# Nanobody substitutions against an antibiotic biosynthesis monooxygenase domain protein

The target is an antibiotic biosynthesis monooxygenase domain protein from Pseudomonadota.

Target sequence: MSIAILYRWRVRPGYEAQFRQAWVEGTALIHQRCGSFGARLHEGEDGLFWSYALWPDEECRQRCFRGSGVLDHPAFPRMQEAVAEHFKEVRLEPCDDLLQPLPATTRGNKP

Starting nanobody, numbered sequentially: EVQLVESGGGLVQPGRSLTLSCAASGFDFSSYDMGWYRQAPGKQRELVAAIISIFKKYADSVKGRFTISRDNAKNSIYLQMNSLRPEDTALYYCALLNWERSPVTADDVAYWGQGTQVTVSS

Predicted complex (target, then binder):
């Protein structure tokens, strides 16, 4: 049964680009090495960033973090350096999913 | 009731390795951040390593030699201590960190274990 993890961080002023770059690298590694269903990063108010991450199940997530060493990769210390405050993870069980992909217009990328 | 039970301490020669374990009970283990602290004779208790969400933090004196890990299936955290030095001699404590604030320091511990002694001596 799929699960979602909701992460929240307050990012140090001026460190937003470092945080985002490290988050992208770390999230890609997690997907690549552990088979997560990916994540989306959201910028909120007051320096808050929210990450919604999806997994096939909790066992897959625990096996990844327990045994793979993926969280020791340098992207995670670099991400942590940008963080002023972290918050408790929230675990969710997806029940209905109507989310559509974001349009590519925000980065100017071509299809 | 929260219980934190450390094990794996002992007397070892310099350059050798030890693995400390902390078995936790009485709370939802996977929901909370945890760490290892140590106190050498005559010194203040100091952070050795912590796991805070997806981040690992280490004291400068142990970076590259010590590794913290957690196993939610076993309700346990571990400290792998390699290349041990006499200055690593201390009483090592498992700790449940205060979840209301971050980042945490030694002052943000909610519960302490009783500790396990590590002595590095030739």
């Amino acid at each position: 049964m799929s699960i979602a993890i909701l992460y929240r961080w307050r990012v140090r002023p001026g460190y937003e680009a470092q945080f985002r770059q490290a988050w992208v690298e770390g999230t890609a590694l997690i997907h690549q090495r552990c088979g997560s269903f990916g994540a989306r990063l959201h910028e909120g108010e007051d320096g808050l960033f929210w990450s919604y991450a999806l997994w096939p199940d909790e066992e897959c997530r625990q096996r990844c973090f327990r045994g793979s060493g993926v969280l020791d990769h340098p992207a995670f210390p670099r991400m942590q350096e940008a963080v002023a405050e972290h918050f408790k993870e929230v675990r969710l069980e997806p029940c209905d999913d109507l989310l559509q992909p974001l349009p590519a217009t925000t980065r100017g990328n071509k299809p | 009731e929260v219980q934190l039970v450390e094990s794996g301490g002992g007397l070892v020669q310099p350059g050798r390795s030890l693995t400390l374990s902390c078995a936790a009970s009485g709370f939802d283990f996977s929901s909370y951040d945890m760490g290892w602290y140590r106190q050498a004779p005559g010194k203040q208790r100091e952070l050795v390593a912590a796991i805070i969400s997806i981040f690992k933090k280490y004291a400068d004196s142990v970076k590259g030699r010590f590794t913290i890990s957690r196993d939610n299936a076993k309700n346990s955290i571990y400290l792998q201590m390699n290349s041990l030095r006499p200055e690593d001699t201390a009483l090592y404590y498992c700790a449940l960190l205060n979840w209301e604030r971050s980042p945490v320091t030694a002052d943000d511990v909610a519960y302490w274990g009783q500790g396990t002694q590590v002595t590095v001596s030739s």

All structures and binding outcomes here are computed predictions, not measurements.

## Tyr32Glu, Ser53Tyr and Pro103Leu

In the nanobody, CDR2 Ser53 hydrogen-bonds to target Glu89, while CDR1 Tyr32 and CDR3 Pro103 graze target Lys88 and His86, respectively. Computed binding goes down against the starting parent. No reliable pose emerges, possibly because tyrosine is too bulky for position 53, although the three effects cannot be separated.

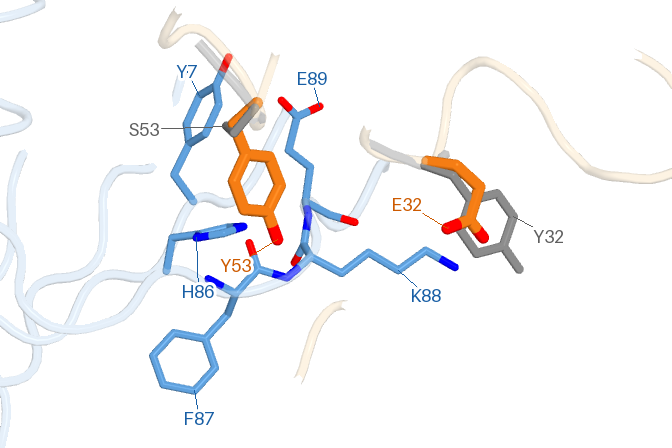
Ser53Tyr and Tyr32Glu overlaid on the parent's pose near target Lys88 and Glu89, with old side chains gray, new ones orange and target residues blue. Each close-up shows one of several predicted models, with close polar atoms joined by dashes; the text counts only contacts that most of the models share.

## Ser102Ile

CDR3 Ser102 hydrogen-bonds to the backbone of target His86. With isoleucine, computed binding is essentially unchanged, and the parent stays. Ile102 packs against His86, and binder Trp99 reaches target His86 and Phe87. This packing may offset the loss of the hydrogen bond and of contacts with target Trp9 and Arg66.

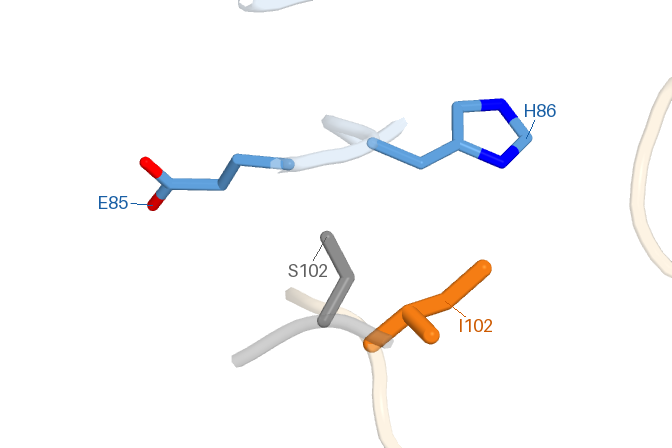
Ser102Ile beside target Glu85 and His86.

## Ile52Pro

CDR2 Ile52 rests against target His86. The proline candidate underperforms in silico and cannot be placed confidently. Proline restricts the backbone and lacks an amide hydrogen, so it may distort CDR2.

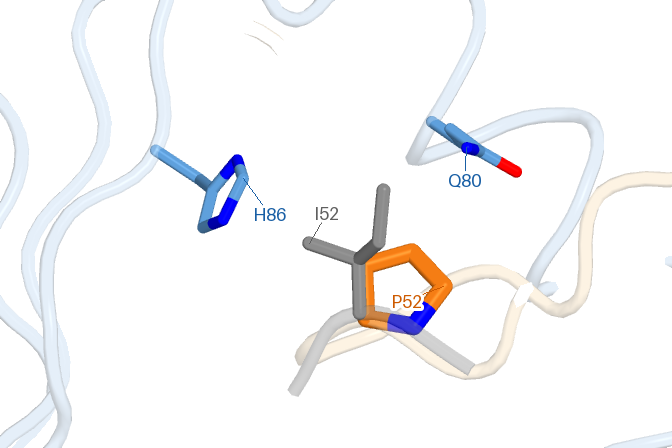
Ile52Pro overlaid on the parent's pose near target Gln80 and His86.

## Phe55Ser

CDR2 Phe55 sits among target Trp9, Met79, Gln80 and Val83. Serine sends computed binding down and leaves the pose uncertain. A small polar side chain probably cannot fill this largely hydrophobic site.

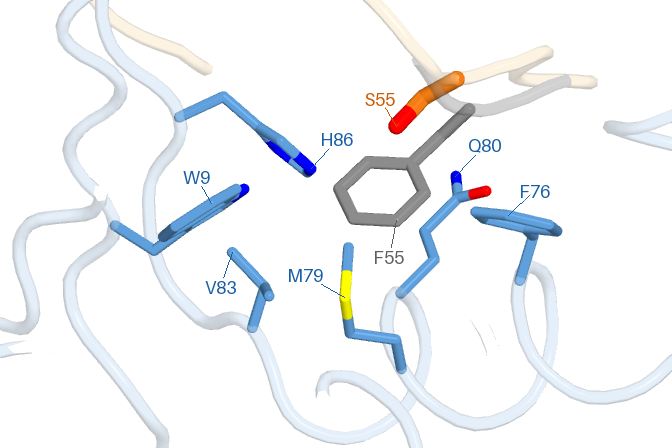
Phe55Ser among target Trp9, Met79, Gln80 and Val83.

## Asp33Leu, Phe55Glu and Ser102Glu

CDR1 Asp33 brushes target His86, whose backbone bonds to binder Ser102, while binder Phe55 occupies the hydrophobic site. This candidate underperforms the parent in silico, with no dependable pose. Burying a charge at position 55 is a plausible cause, though it is not tested alone.

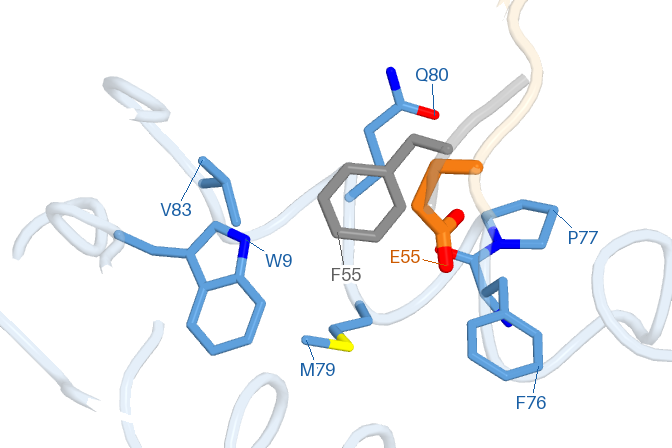
Phe55Glu overlaid on the parent's pose near target Trp9, Phe76 and Met79.

## Ser30Phe, Tyr32Met and Lys57Gly

CDR1 Ser30 hydrogen-bonds to target Arg91; binder Tyr32 and CDR2 Lys57 lightly touch target Lys88 and Gln80, respectively. Computed binding holds about level, and the parent is retained. In a shifted pose, Phe30 packs against target Glu58, Met32 makes a backbone hydrogen bond with target Arg66, and Gly57 stays near Gln80. Binder Ile52 and Ile54 lose target His86 and Tyr7, so gains and losses may cancel.

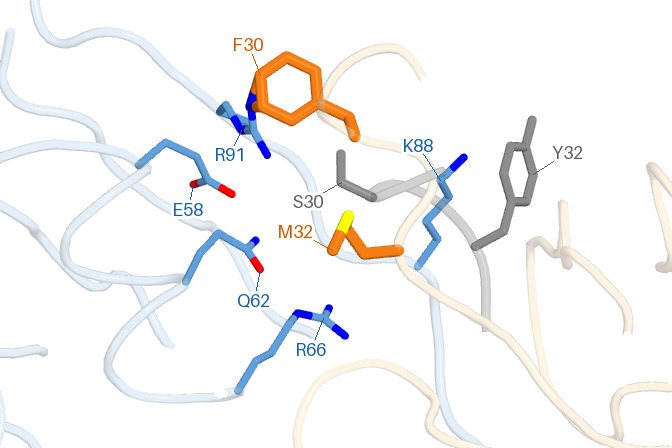
Ser30Phe and Tyr32Met near target Glu58, Arg66, Lys88 and Arg91.

## Phe55Val, Ser102Ile and Pro103Val

Binder Phe55 contacts the site around target Met79, while CDR3 Ser102 and Pro103 adjoin target His86. Computed binding goes down, and no pose is well defined. Since Ser102Ile alone is neutral, suspicion falls on the valines, particularly Val55, which is hydrophobic but much smaller than phenylalanine.

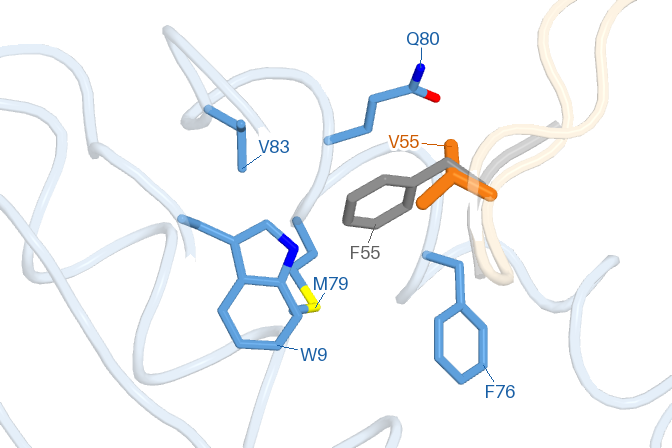
Phe55Val overlaid on the parent's pose near target Trp9, Met79 and Val83.

## Ser31Glu, Arg101Tyr and Ser102Gly

CDR1 Ser31 grazes target Lys88 and Arg91. In CDR3, Arg101 has no stable partner and Ser102 bonds to the target His86 backbone. The candidate outperforms in silico and becomes the parent.

The pose shifts, and Glu31 forms a salt bridge with target Arg91 despite lying near target Glu58. Tyr101 packs against target Phe87, and Gly102 pairs backbone to backbone with His86. Binder Trp99 gains packing on both, while framework Asp71 loses target Arg66. A closer fit along the target strand may explain the gain, but no single substitution can be credited.

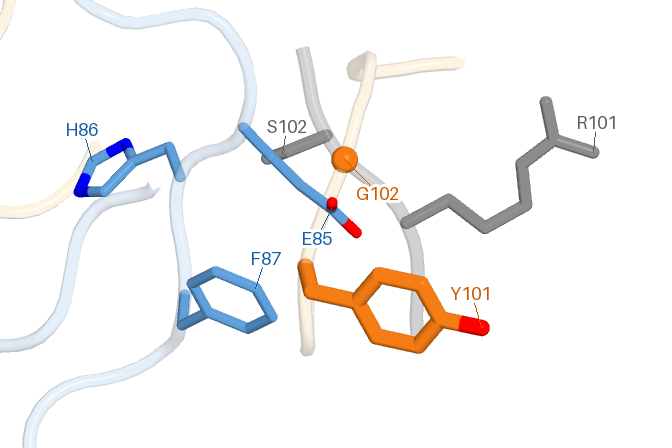
Ser102Gly and Arg101Tyr beside target Glu85, His86 and Phe87.

## Phe29Lys, Ile52Leu and Phe55Tyr

CDR1 Phe29 skims target Arg66. Binder Ile52 and Phe55 both meet target His86, and Phe55 also fills the hydrophobic site. Computed binding goes down sharply, with no reliable pose. Tyrosine's hydroxyl may suit that site poorly, or the other substitutions may disturb the loops.

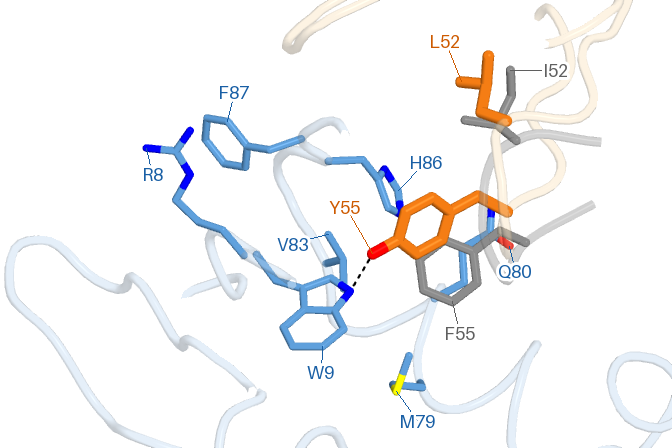
Phe55Tyr and Ile52Leu near target Trp9, Met79, Val83 and His86.

## Ser30Asp, Tyr32Asn and Ile54Val

Binder Ser30 now packs against target Gln62 and makes a backbone hydrogen bond with target Arg66, which binder Tyr32 grazes. CDR2 Ile54 contacts target Tyr7, Phe65, Phe76 and Met79. In silico, the candidate underperforms. Asp30 keeps only Gln62, Asn32 has no lasting contact, and Val54 reaches only Tyr7. Lost hydrophobic packing from the shorter valine probably contributes.

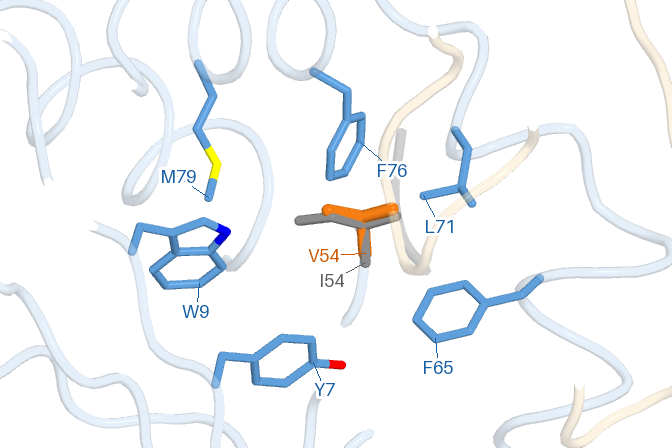
Ile54Val among target Tyr7, Phe65, Phe76 and Met79.

## Pro103Arg

CDR3 Pro103 has no consistent target contact in this parent. With arginine, computed binding goes up greatly, and the substitution is carried forward. Arg103 packs against target Glu85 and Phe87 and forms a salt bridge with Glu85, suggesting that both its length and its charge help. The pose shifts: binder Glu31 gains a salt bridge with target Lys88, while binder Trp99 leaves target His86 and Phe87.

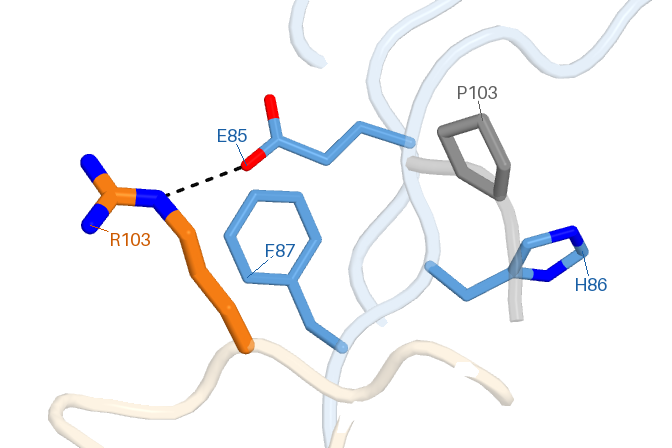
Pro103Arg near target Glu85 and Phe87, with the old binder overlaid on the new pose.

## Lys56Tyr

CDR2 Lys56 forms a salt bridge with target Asp72 and a backbone hydrogen bond with target Gln80. The tyrosine candidate underperforms by a wide margin in silico. Its pose is unresolved, but a rigid, uncharged ring may fit poorly where flexible lysine sits.

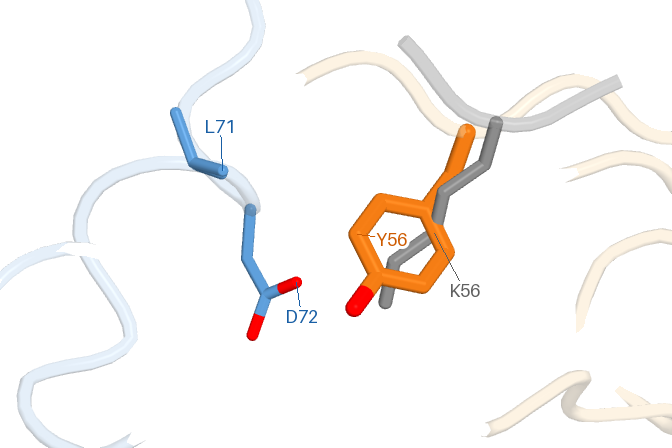
Lys56Tyr beside target Leu71 and Asp72.

## Ser53Lys, Lys56Asn and Tyr101Phe

Binder Ser53 hydrogen-bonds to target Glu89, binder Lys56 engages target Asp72 and Gln80, and CDR3 Tyr101 brushes target Arg8. Computed binding goes down steeply, leaving no trustworthy pose. Crowding at position 53 or the loss of Lys56 seems a likelier cause than the conservative Tyr101Phe.

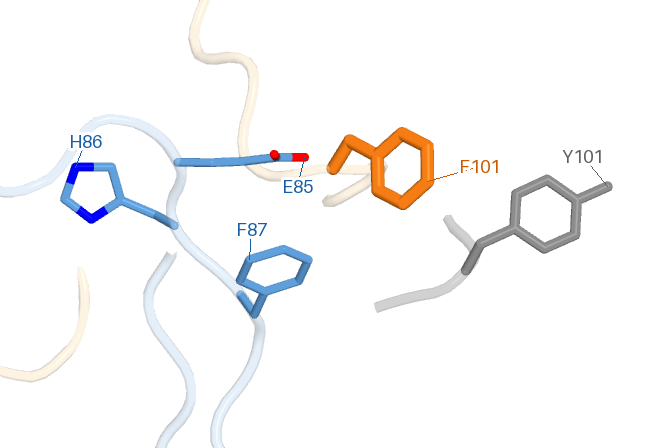
Tyr101Phe overlaid on the parent's pose near target Glu85, His86 and Phe87.

## Trp99Tyr

CDR3 Trp99 lies against target Lys88. Tyrosine outperforms it in silico, making this candidate the parent. Tyr99 keeps the same partner, so local contacts do not explain the gain. The smaller ring may let neighbors settle: binder Glu31, Tyr32 and Ile54 gain packing on target Arg91, Lys88 and Phe65, respectively. Losses include binder Lys56's salt bridge with target Asp72, which therefore appears dispensable.

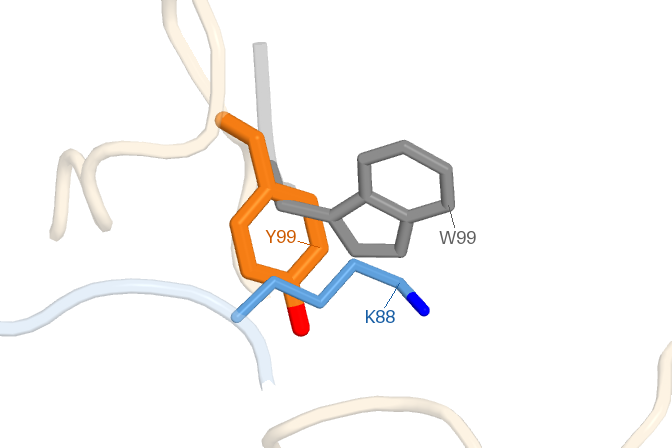
Trp99Tyr beside target Lys88.

## Glu31Val, Ile52Pro and Arg103Asn

Binder Glu31 and Arg103 form salt bridges with target Arg91 and Glu85, and binder Ile52 meets target His86. Computed binding goes far down, and the nanobody cannot be placed reliably. Removing both charge pairs probably compounds the effect of a proline that is unfavorable alone.

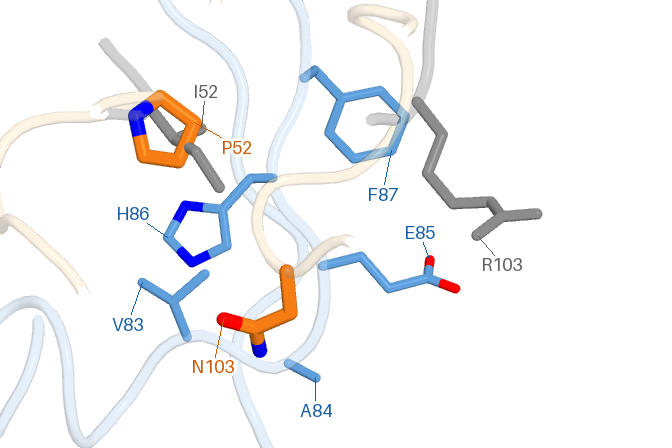
Arg103Asn and Ile52Pro overlaid on the parent's pose near target Glu85, His86 and Phe87.

## Tyr32Gln, Lys56Asn and Lys57Thr

Binder Tyr32 packs against target Lys88, and binder Lys56 makes a backbone hydrogen bond with target Gln80, which binder Lys57 grazes. This candidate underperforms heavily in silico, without a settled pose. Lys56Asn also features in an earlier steep drop and may contribute, but it is never isolated.

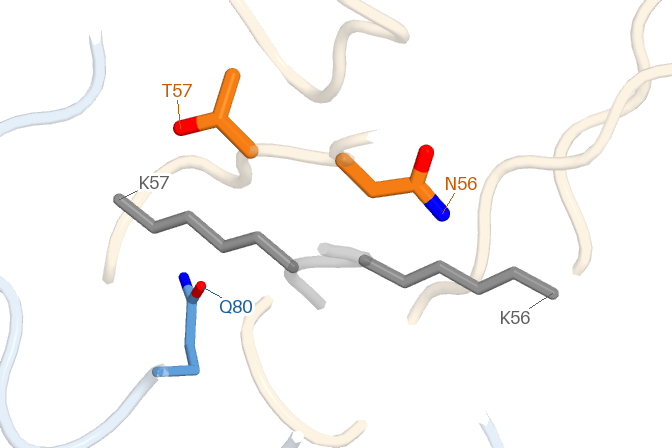
Lys56Asn and Lys57Thr near target Gln80.

## Ser31Glu, Trp99Tyr, Arg101Tyr, Ser102Gly and Pro103Arg together

The best design carries these five substitutions and far outperforms the starting nanobody in silico, with a confidently predicted interface.

Final sequence: EVQLVESGGGLVQPGRSLTLSCAASGFDFSEYDMGWYRQAPGKQRELVAAIISIFKKYADSVKGRFTISRDNAKNSIYLQMNSLRPEDTALYYCALLNYEYGRVTADDVAYWGQGTQVTVSS

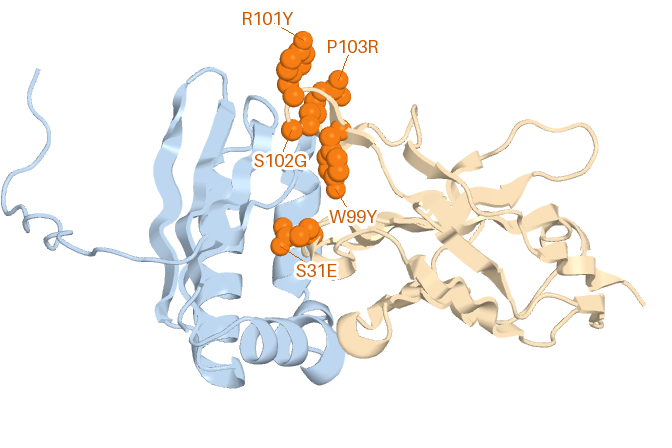
The final complex, with the target pale blue, the binder pale orange and substituted side chains as orange spheres.

The predictions favor a hydrophobic CDR2 anchor: Ile54 against target Tyr7, Phe65, Leu71, Phe76 and Met79, and Phe55 against target Trp9, Met79, Gln80 and His86. Around it, they favor keeping binder Ile52, a small hydrogen-bonding Ser53 facing target Glu89, and Lys56.

Along target Glu85 to Arg91, they favor complementary charges, with binder Arg103 opposite Glu85 and binder Asp28 and Glu31 opposite Arg91. Binder Tyr32 and Tyr99 supply aromatic packing on target Lys88, while binder Gly102 and Val104 pair with the target backbone.

The clearest things to avoid in the binder are proline at 52, serine at 55 and tyrosine at 56, each of which lowers computed binding alone. Combined substitutions also argue, less directly, against bulk at 53, a shorter side chain at 54, the other tested replacements of Phe55 or Lys56, and removing the charges at 31 and 103.